# Substitutions at the interface of a minibinder and a DUF4376 protein

The target was a DUF4376 domain-containing protein from Aeromonadaceae. Its binding site was a largely helical surface combining nonpolar patches with polar and charged side chains.

Target sequence: MIISHKSPDKSGRVNAQRHENIAAGFTWNGSVFDIDPDSMGLIASRALRLILDPDITELIWRSKDNQNITFTRGEFLNFSRAVDAHVESIYQQSWASKDPPYKNQ

Starting minibinder, 77 residues: DDDDDDDDDEDDRKQMSILAILRAIHRLNPVRPSFKPGDPDSRKTIRELAQAIMSRASFSSSGSREIRSLLLRLLSS

A model of the two together, with the target as the first chain:
């Protein structure tokens, strides 16, 4: 209802680019990590577990190219915030290219 | 709506659901000194967020199954 193809925007290409950006993963500290929905589910699950279990001070997280990266709990929470910001930025960019000066036809 | 989300992608729905969960988790772990898992006000906030997540999120992936288990445990505590 809100978005129209009447405006000269790249709606179809924007959608494809969004999916490619997700599939490319997210670089953190020189390593690339998967951020597809399944991988983000695991990230969120571990973040929640850190909140529930204060005895967990470190964890190992596997990068896209199978490196085991050791995170402190603080580093992992920072990583999860960066993932949140990155994925949100990808989606906000997609929506912004369809948004403000264009009226719903 | 007729033209609302007709081109929605199941992966996009899953992605947005997980993003909302992650954002909610970040609220549970703010840098405030008074926000602690054992604090009664923090527990109420955690339960309310977990309940909202359970009612809105899709847990169709195997990776999200652990999240649902943790949320259910949290809601029952």
């Amino acid at each position: 209802m809100i978005i129209s193809h009447k405006s000269p925007d790249k709606s179809g290409r924007v959608n494809a680019q969004r999916h490619e950006n997700i599939a490319a993963g997210f670089t953190w500290n020189g390593s690339v990590f998967d951020i597809d929905p399944d991988s983000m589910g695991l990230i969120a699950s571990r973040a929640l577990r850190l909140i529930l279990d204060p005895d967990i001070t470190e964890l190992i997280w596997r990068s896209k190219d199978n490196q085991n990266i050791t995170f402190t709990r603080g580093e992992f929470l920072n990583f999860s915030r960066a993932v949140d910001a990155h994925v949100e930025s990808i989606y906000q960019q997609s929506w912004a290219s369809k948004d403000p000066p264009y009226k719903n036809q | 709506d007729d033209d609302d989300d007709d081109d929605d992608d199941e992966d996009d729905r899953k992605q947005m659901s997980i993003l909302a969960i992650l954002r909610a988790i970040h609220r549970l772990n703010p840098v405030r000194p008074s926000f602690k898992p054992g604090d009664p006000d923090s527990r109420k906030t955690i339960r309310e967020l977990a309940q909202a997540i359970m009612s809105r999120a899709s847990f169709s992936s195997s990776g999200s199954r652990e999240i649902r288990s943790l949320l259910l445990r949290l809601l029952s505590s």

All structures and binding effects described here were computed, and none was measured.

In the starting model, binder helix 1 ran from target R18, Y91 and W95, past M40, A44 and the acidic pair D84 and E88, to I51. Binder helix 3 lay alongside it, over target S45, L48 and L52. In each round, a script made substitutions in the best design so far, termed the baseline, and the result was compared with that design. Substitutions always refer to the binder, and target residues are identified as such.

## The contact faces of helices 1 and 3

Round 1 combined D1L, H26Q and I67T, and predicted affinity fell. In the baseline, H26 on helix 1 hydrogen-bonded to target S80 and D84, I67 on helix 3 rested against target G41, A44 and S45, and D1 had no stable partner. The variant could not be placed reliably on the target. Disturbing the histidine's bonds or making position 67 smaller and more polar could each have contributed.

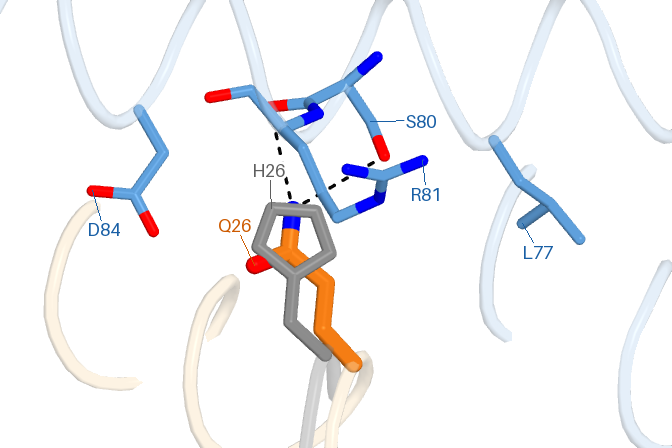
H26Q near target S80, R81 and D84, with the old side chain in gray, the new one in orange and target residues in blue. Dashes in these pictures mark polar contacts in a single prediction; the text follows the consensus of the predictions, so the two can differ.

In round 2, D12N, H26R and L70R scored far below the baseline and yielded no dependable pose. D12N removed the charge behind a salt bridge from helix 1 to target R18, and H26R replaced a compact ring with a long cation. L70R put a charge where helix 3 had met target S45, L48 and L52, a mostly nonpolar patch. All were plausible liabilities, but their effects could not be separated.

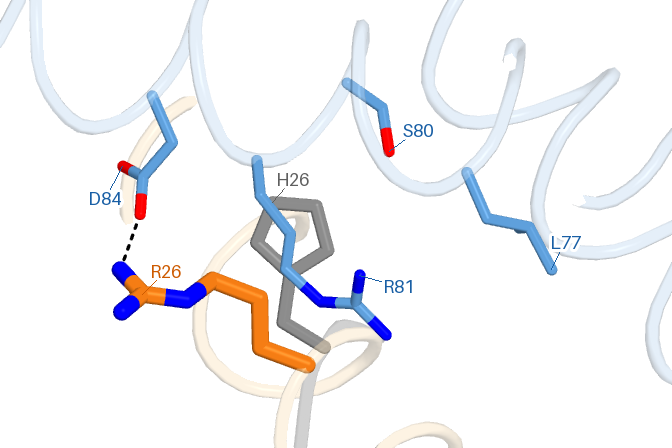
H26R shown with target L77, S80, R81 and D84.

Round 3 made the single substitution L74F, and predicted affinity rose. Both side chains at this helix 3 position lay against target L52, so the larger ring probably covered the same nonpolar surface more fully. Elsewhere, contacts appeared between binder Q15 and target M40, binder I46 and target L52, and binder P37 and target P54. L74F was carried forward.

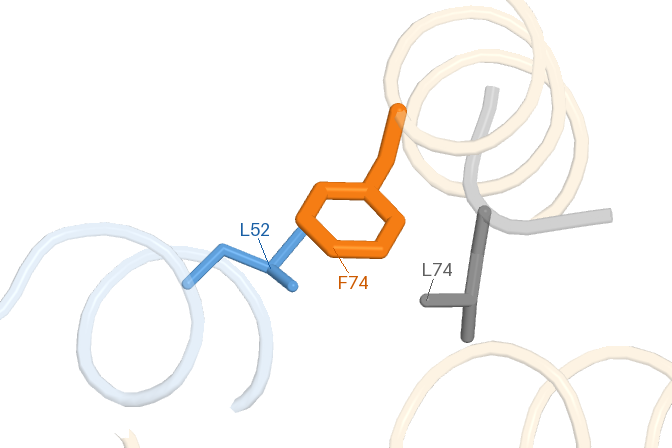
L74F beside target L52.

The round 4 substitutions, D2H, D3E and M16L, were together expected to enhance affinity. Loop positions 2 and 3 had no lasting contact before or after, and L16 on helix 1 sat against target Y91 and W95 as methionine had. Binder D6 gained contact with target K98 and binder D12 a hydrogen bond to target H19, while binder P37 left target P54. The less flexible leucine may have suited the aromatic pair, although its effect was not isolated. All three substitutions entered the baseline.

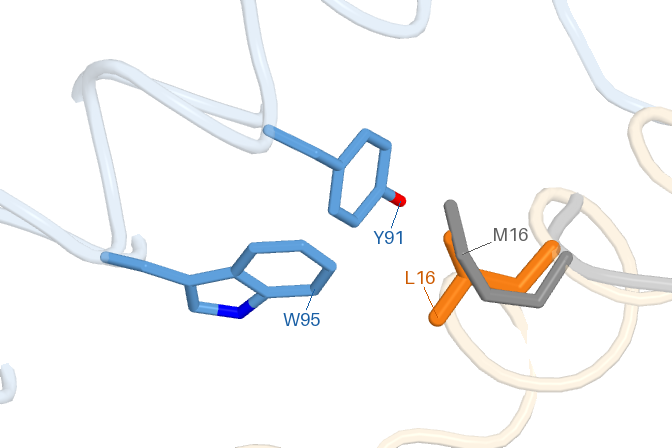
M16L with target Y91 and W95.

## Helix 1 along target M40, D84 and Y91

Round 5 introduced L19Y, R23M and I67M, and predicted affinity fell sharply. L19 had been nested among target M40, D84, V87 and E88, R23 had formed salt bridges with target D84 and E88, and I67 had covered target A44, S45 and L48. No trustworthy bound arrangement emerged. Methionine could not replace the arginine's charge, and tyrosine may have been too large for the leucine's space.

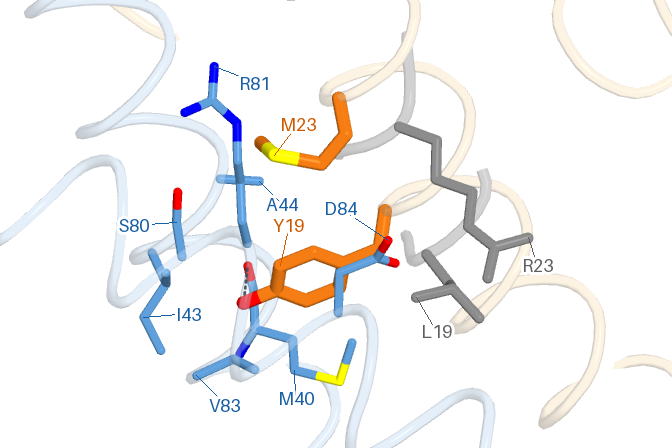
L19Y and R23M among target residues including M40, A44 and D84.

Round 6 tested H26F alone, which was expected to hurt binding severely. Phenylalanine still lay against target S80 and R81 but could not form the histidine's hydrogen bonds to target S80 and D84. The distant salt bridge between binder D6 and target K98 also disappeared. A ring of similar size was apparently insufficient here, suggesting that the histidine's polar nitrogens mattered.

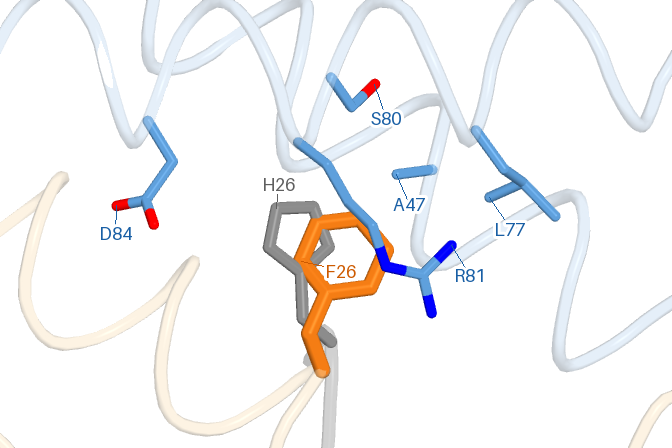
H26F surrounded by target A47, L77, S80, R81 and D84.

With Q15I in round 7, the design scored below the baseline. On helix 1, glutamine had touched target I22, P37, V87 and Y91 and hydrogen-bonded to the backbone of target I35. Isoleucine gave up that bond and exchanged target V87 for M40. Binder D11 reached target P37, but the hydrogen bonds from D12 to target H19 and from H26 to target D84 were lost, as was the contact of L19 with target E88. The new packing seemingly did not repay these losses.

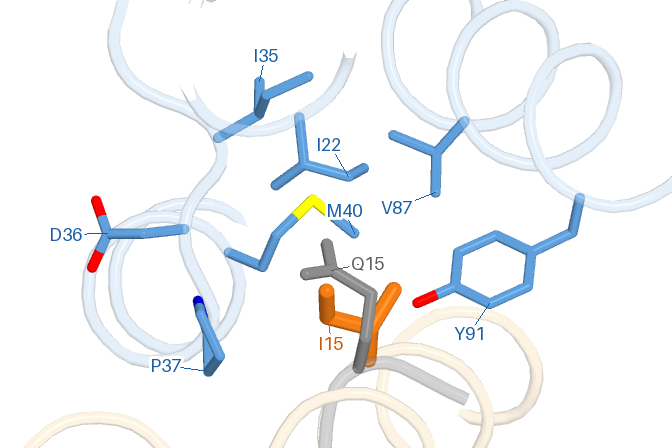
Q15I with nearby target residues, including I22, I35, P37, M40 and Y91.

Round 8 brought together D12F, L19F and L71A, a set expected to reduce affinity greatly. The variant had no well-defined position on the target. Phenylalanine at position 12 could supply neither the salt bridge to target R18 nor the hydrogen bonds to target H19 and Y91. In addition, a ring at position 19 may have crowded the interface, and alanine on helix 3 was probably too short to reach target L48 as L71 had.

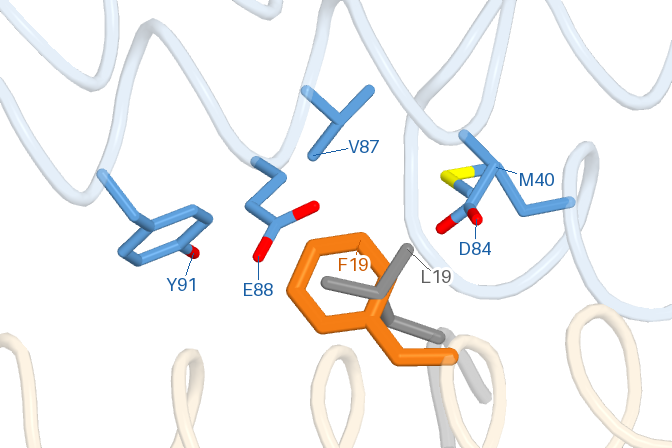
L19F amid target M40, D84, V87, E88 and Y91.

## Helix 1 and the surrounding rim

In round 9, R23E, F35Y and G63N produced a steep fall in predicted affinity. E23 placed a negative charge close to target D84 and E88, the arginine's former partners. Loop residue F35 had rested on target I51, whereas tyrosine only grazed target I51 and L52. On helix 3, N63 engaged more than glycine had, meeting target G41 and L42 and hydrogen-bonding to the backbone of target D38, but binder I67 lost target A44 and L48. Charge repulsion was the likeliest cause, though it was not tested separately.

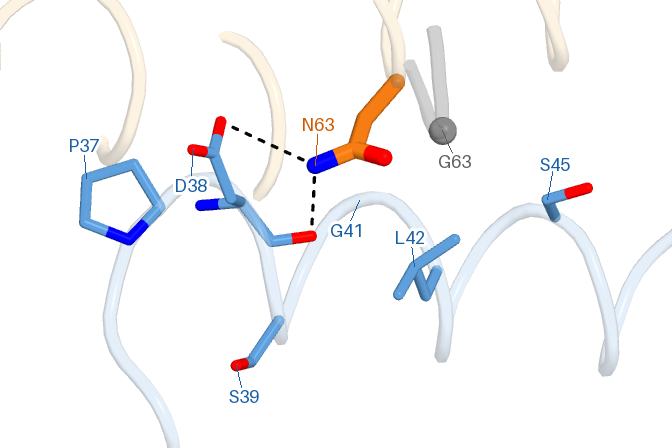
G63N near target D38, G41, L42 and S45.

K36R, the only substitution in round 10, was expected to hurt binding. Neither lysine nor arginine at this loop position engaged the target consistently. Contacts were lost between binder F35 and target I51, binder I67 and target L48, and binder D6 and target K98. The effect may have been indirect, as no contact at position 36 explained it.

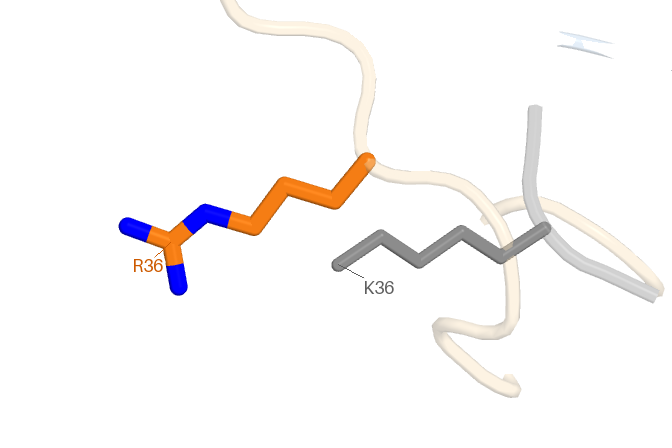
K36R, with the old binder overlaid on the new pose and no target residue near enough to draw.

Round 11 joined Q15I to I18S and S61L, and predicted affinity fell. I15 lacked the glutamine's backbone bond and touched only target I22 and P37. On helix 1, I18 had covered target M40 and G41; serine kept the former contact and hydrogen-bonded to the backbone of the latter. Loop residue S61 had brushed target D38, while leucine found no regular partner. Because Q15I alone had also scored below this baseline, the roles of the other two remained unclear.

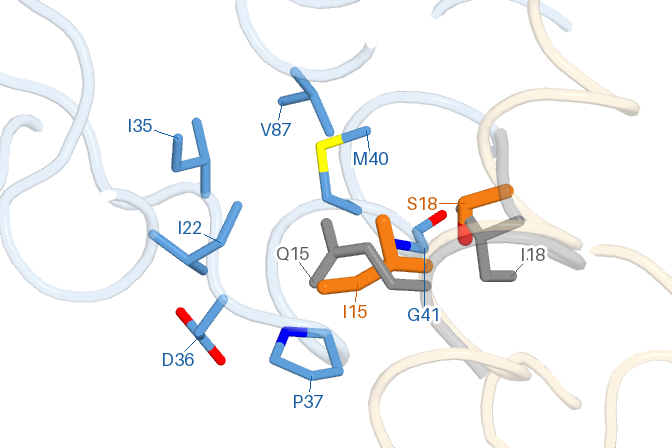
Q15I and I18S alongside target I22, I35, P37, M40 and G41.

The round 12 variant, carrying D12M, L19N and H26D, scored far below the baseline. Its placement was too uncertain to assign contacts. Methionine removed the charge that paired with target R18, and asparagine introduced a polar group where leucine had met target M40 and V87. Aspartate at position 26 might also have been repelled by target D84.

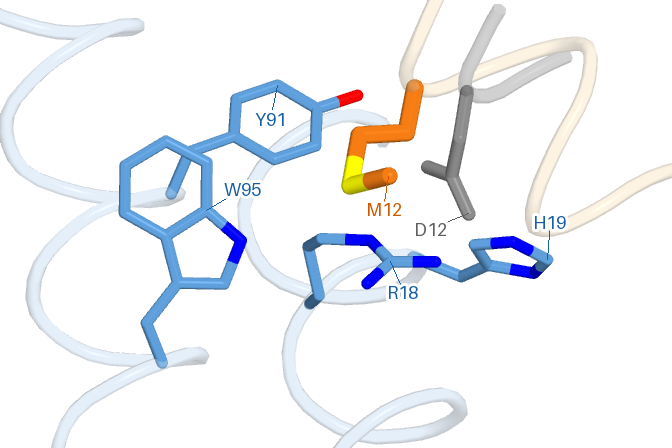
D12M with target R18, H19, Y91 and W95.

Round 13 made I46V on helix 2 and left predicted affinity essentially unchanged. Valine preserved the contact with target L52, suggesting that the extra carbon of isoleucine was dispensable. Binder S62 gained contacts with target D38 and L42, including a hydrogen bond from its own backbone to the aspartate, without evident benefit. The baseline kept I46.

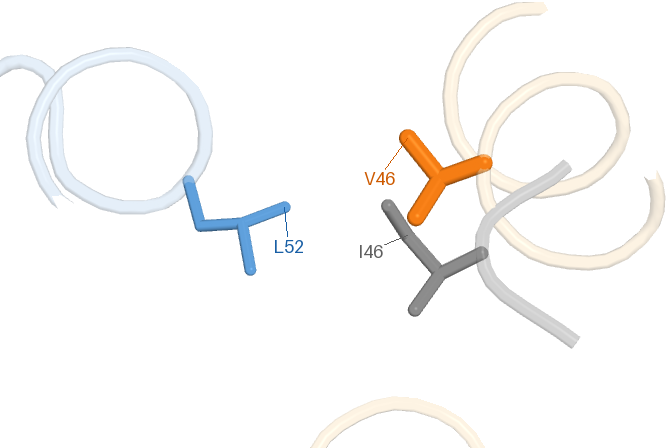
I46V next to target L52.

## The surface around target L48, I51 and R81

Round 14 combined Q15I, N29E and L71F, and predicted affinity rose. On helix 1, E29 kept the asparagine's contact with target I51 and added a salt bridge to target R81. On helix 3, F71 spanned target L48 and L52, where leucine had reached only the former. I15 met target I22, P37, M40 and Y91, as in round 7.

Elsewhere, binder D11 and I18 gained target P37, and binder R32 hydrogen-bonded to the backbone of target I51. Binder D6, D12 and L19 lost their contacts with target K98, H19 and E88, respectively. Since Q15I alone had been unfavorable, the gain probably depended on N29E, L71F or both. All three substitutions were carried forward.

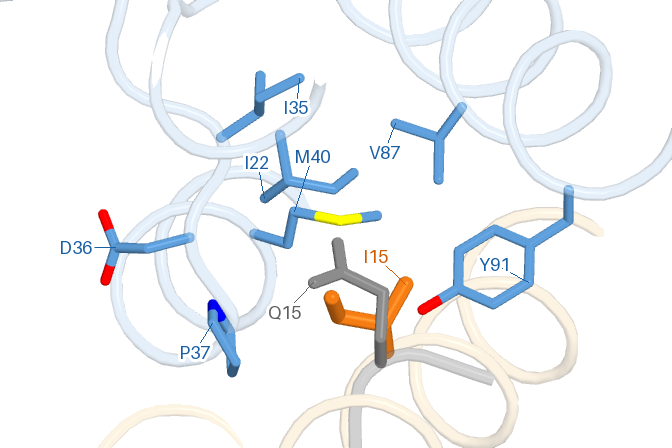
Q15I among target I22, I35, P37, M40, V87 and Y91.

In round 15, L28K was expected to reduce affinity greatly. The helix 1 leucine had leaned on target I51, and with lysine the model no longer gave a credible complex. A charged group was presumably costly at this nonpolar contact, although an effect on the binder's own fold could not be excluded.

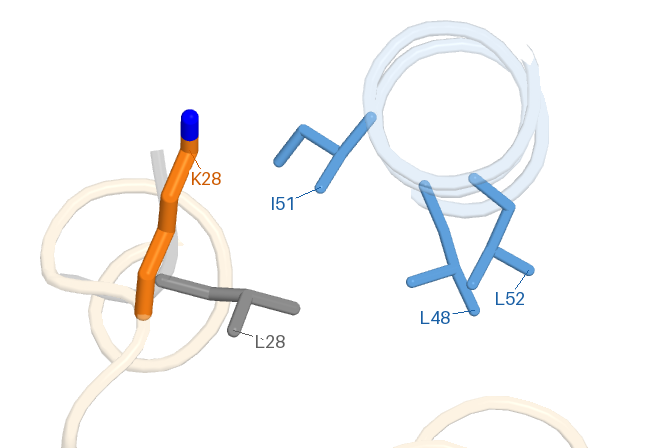
L28K beside target L48, I51 and L52.

Round 16 introduced I25L, H26F and K36R, and the variant scored below the baseline. On helix 1, L25 retained target A44 and L48 but lost target A47. F26 touched target S80, R81 and D84 without the histidine's hydrogen bond to the serine, and position 36 again had no stable partner. Binder L19 regained target E88, while F71 lost target L52. H26F and K36R had each been unfavorable alone, so the result said little about I25L.

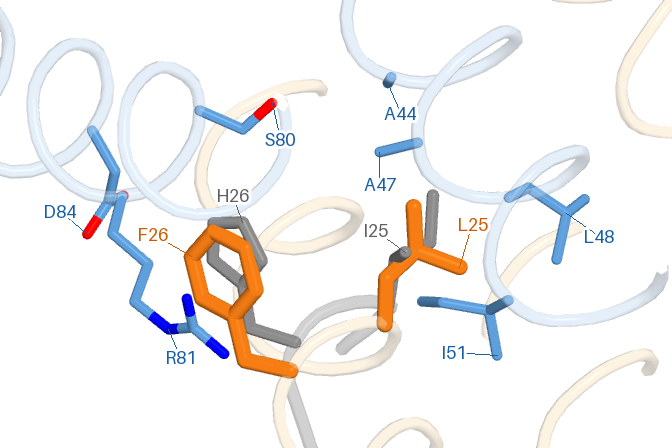
H26F and I25L with target A44, A47, L48, S80, R81 and D84.

## The interface as a whole

The best design came from round 14 and carried D2H, D3E, Q15I, M16L, N29E, L71F and L74F. Its predicted affinity was far above that of the starting design, and its interface was modelled with confidence.

Final sequence: DHEDDDDDDEDDRKILSILAILRAIHRLEPVRPSFKPGDPDSRKTIRELAQAIMSRASFSSSGSREIRSLFLRFLSS

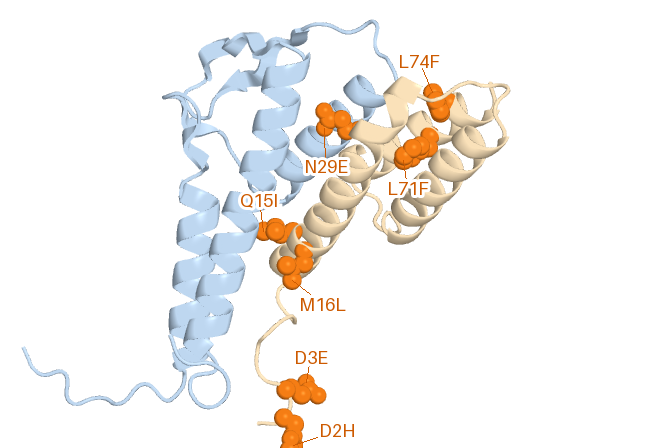
The final complex, with the target in pale blue, the binder in pale orange and side chains that differ from the start as orange spheres.

The predictions favored a nonpolar stripe on helix 1, with leucine at position 16 against target Y91 and W95, and aliphatic side chains at 18, 19, 22, 25 and 28 following the target from M40 to I51. Complementary polar groups bordered it: D12 for target R18, R23 for target D84 and E88, H26 for target S80, and E29 for target R81. On helix 3, they favored nonpolar residues at 67 and 70 and phenylalanines at 71 and 74, covering target L48 and L52. Single substitutions supported H26, L28 and F74 directly, whereas the other preferences rested on combined changes or modelled contacts.

The predictions disfavored lysine at 28, phenylalanine in place of H26, arginine at 36, and isoleucine at 15 unless accompanied by E29 and F71. Less directly, they argued against aromatic or polar replacements for L19, and against removing the acid at 12 or the positive charge at 23.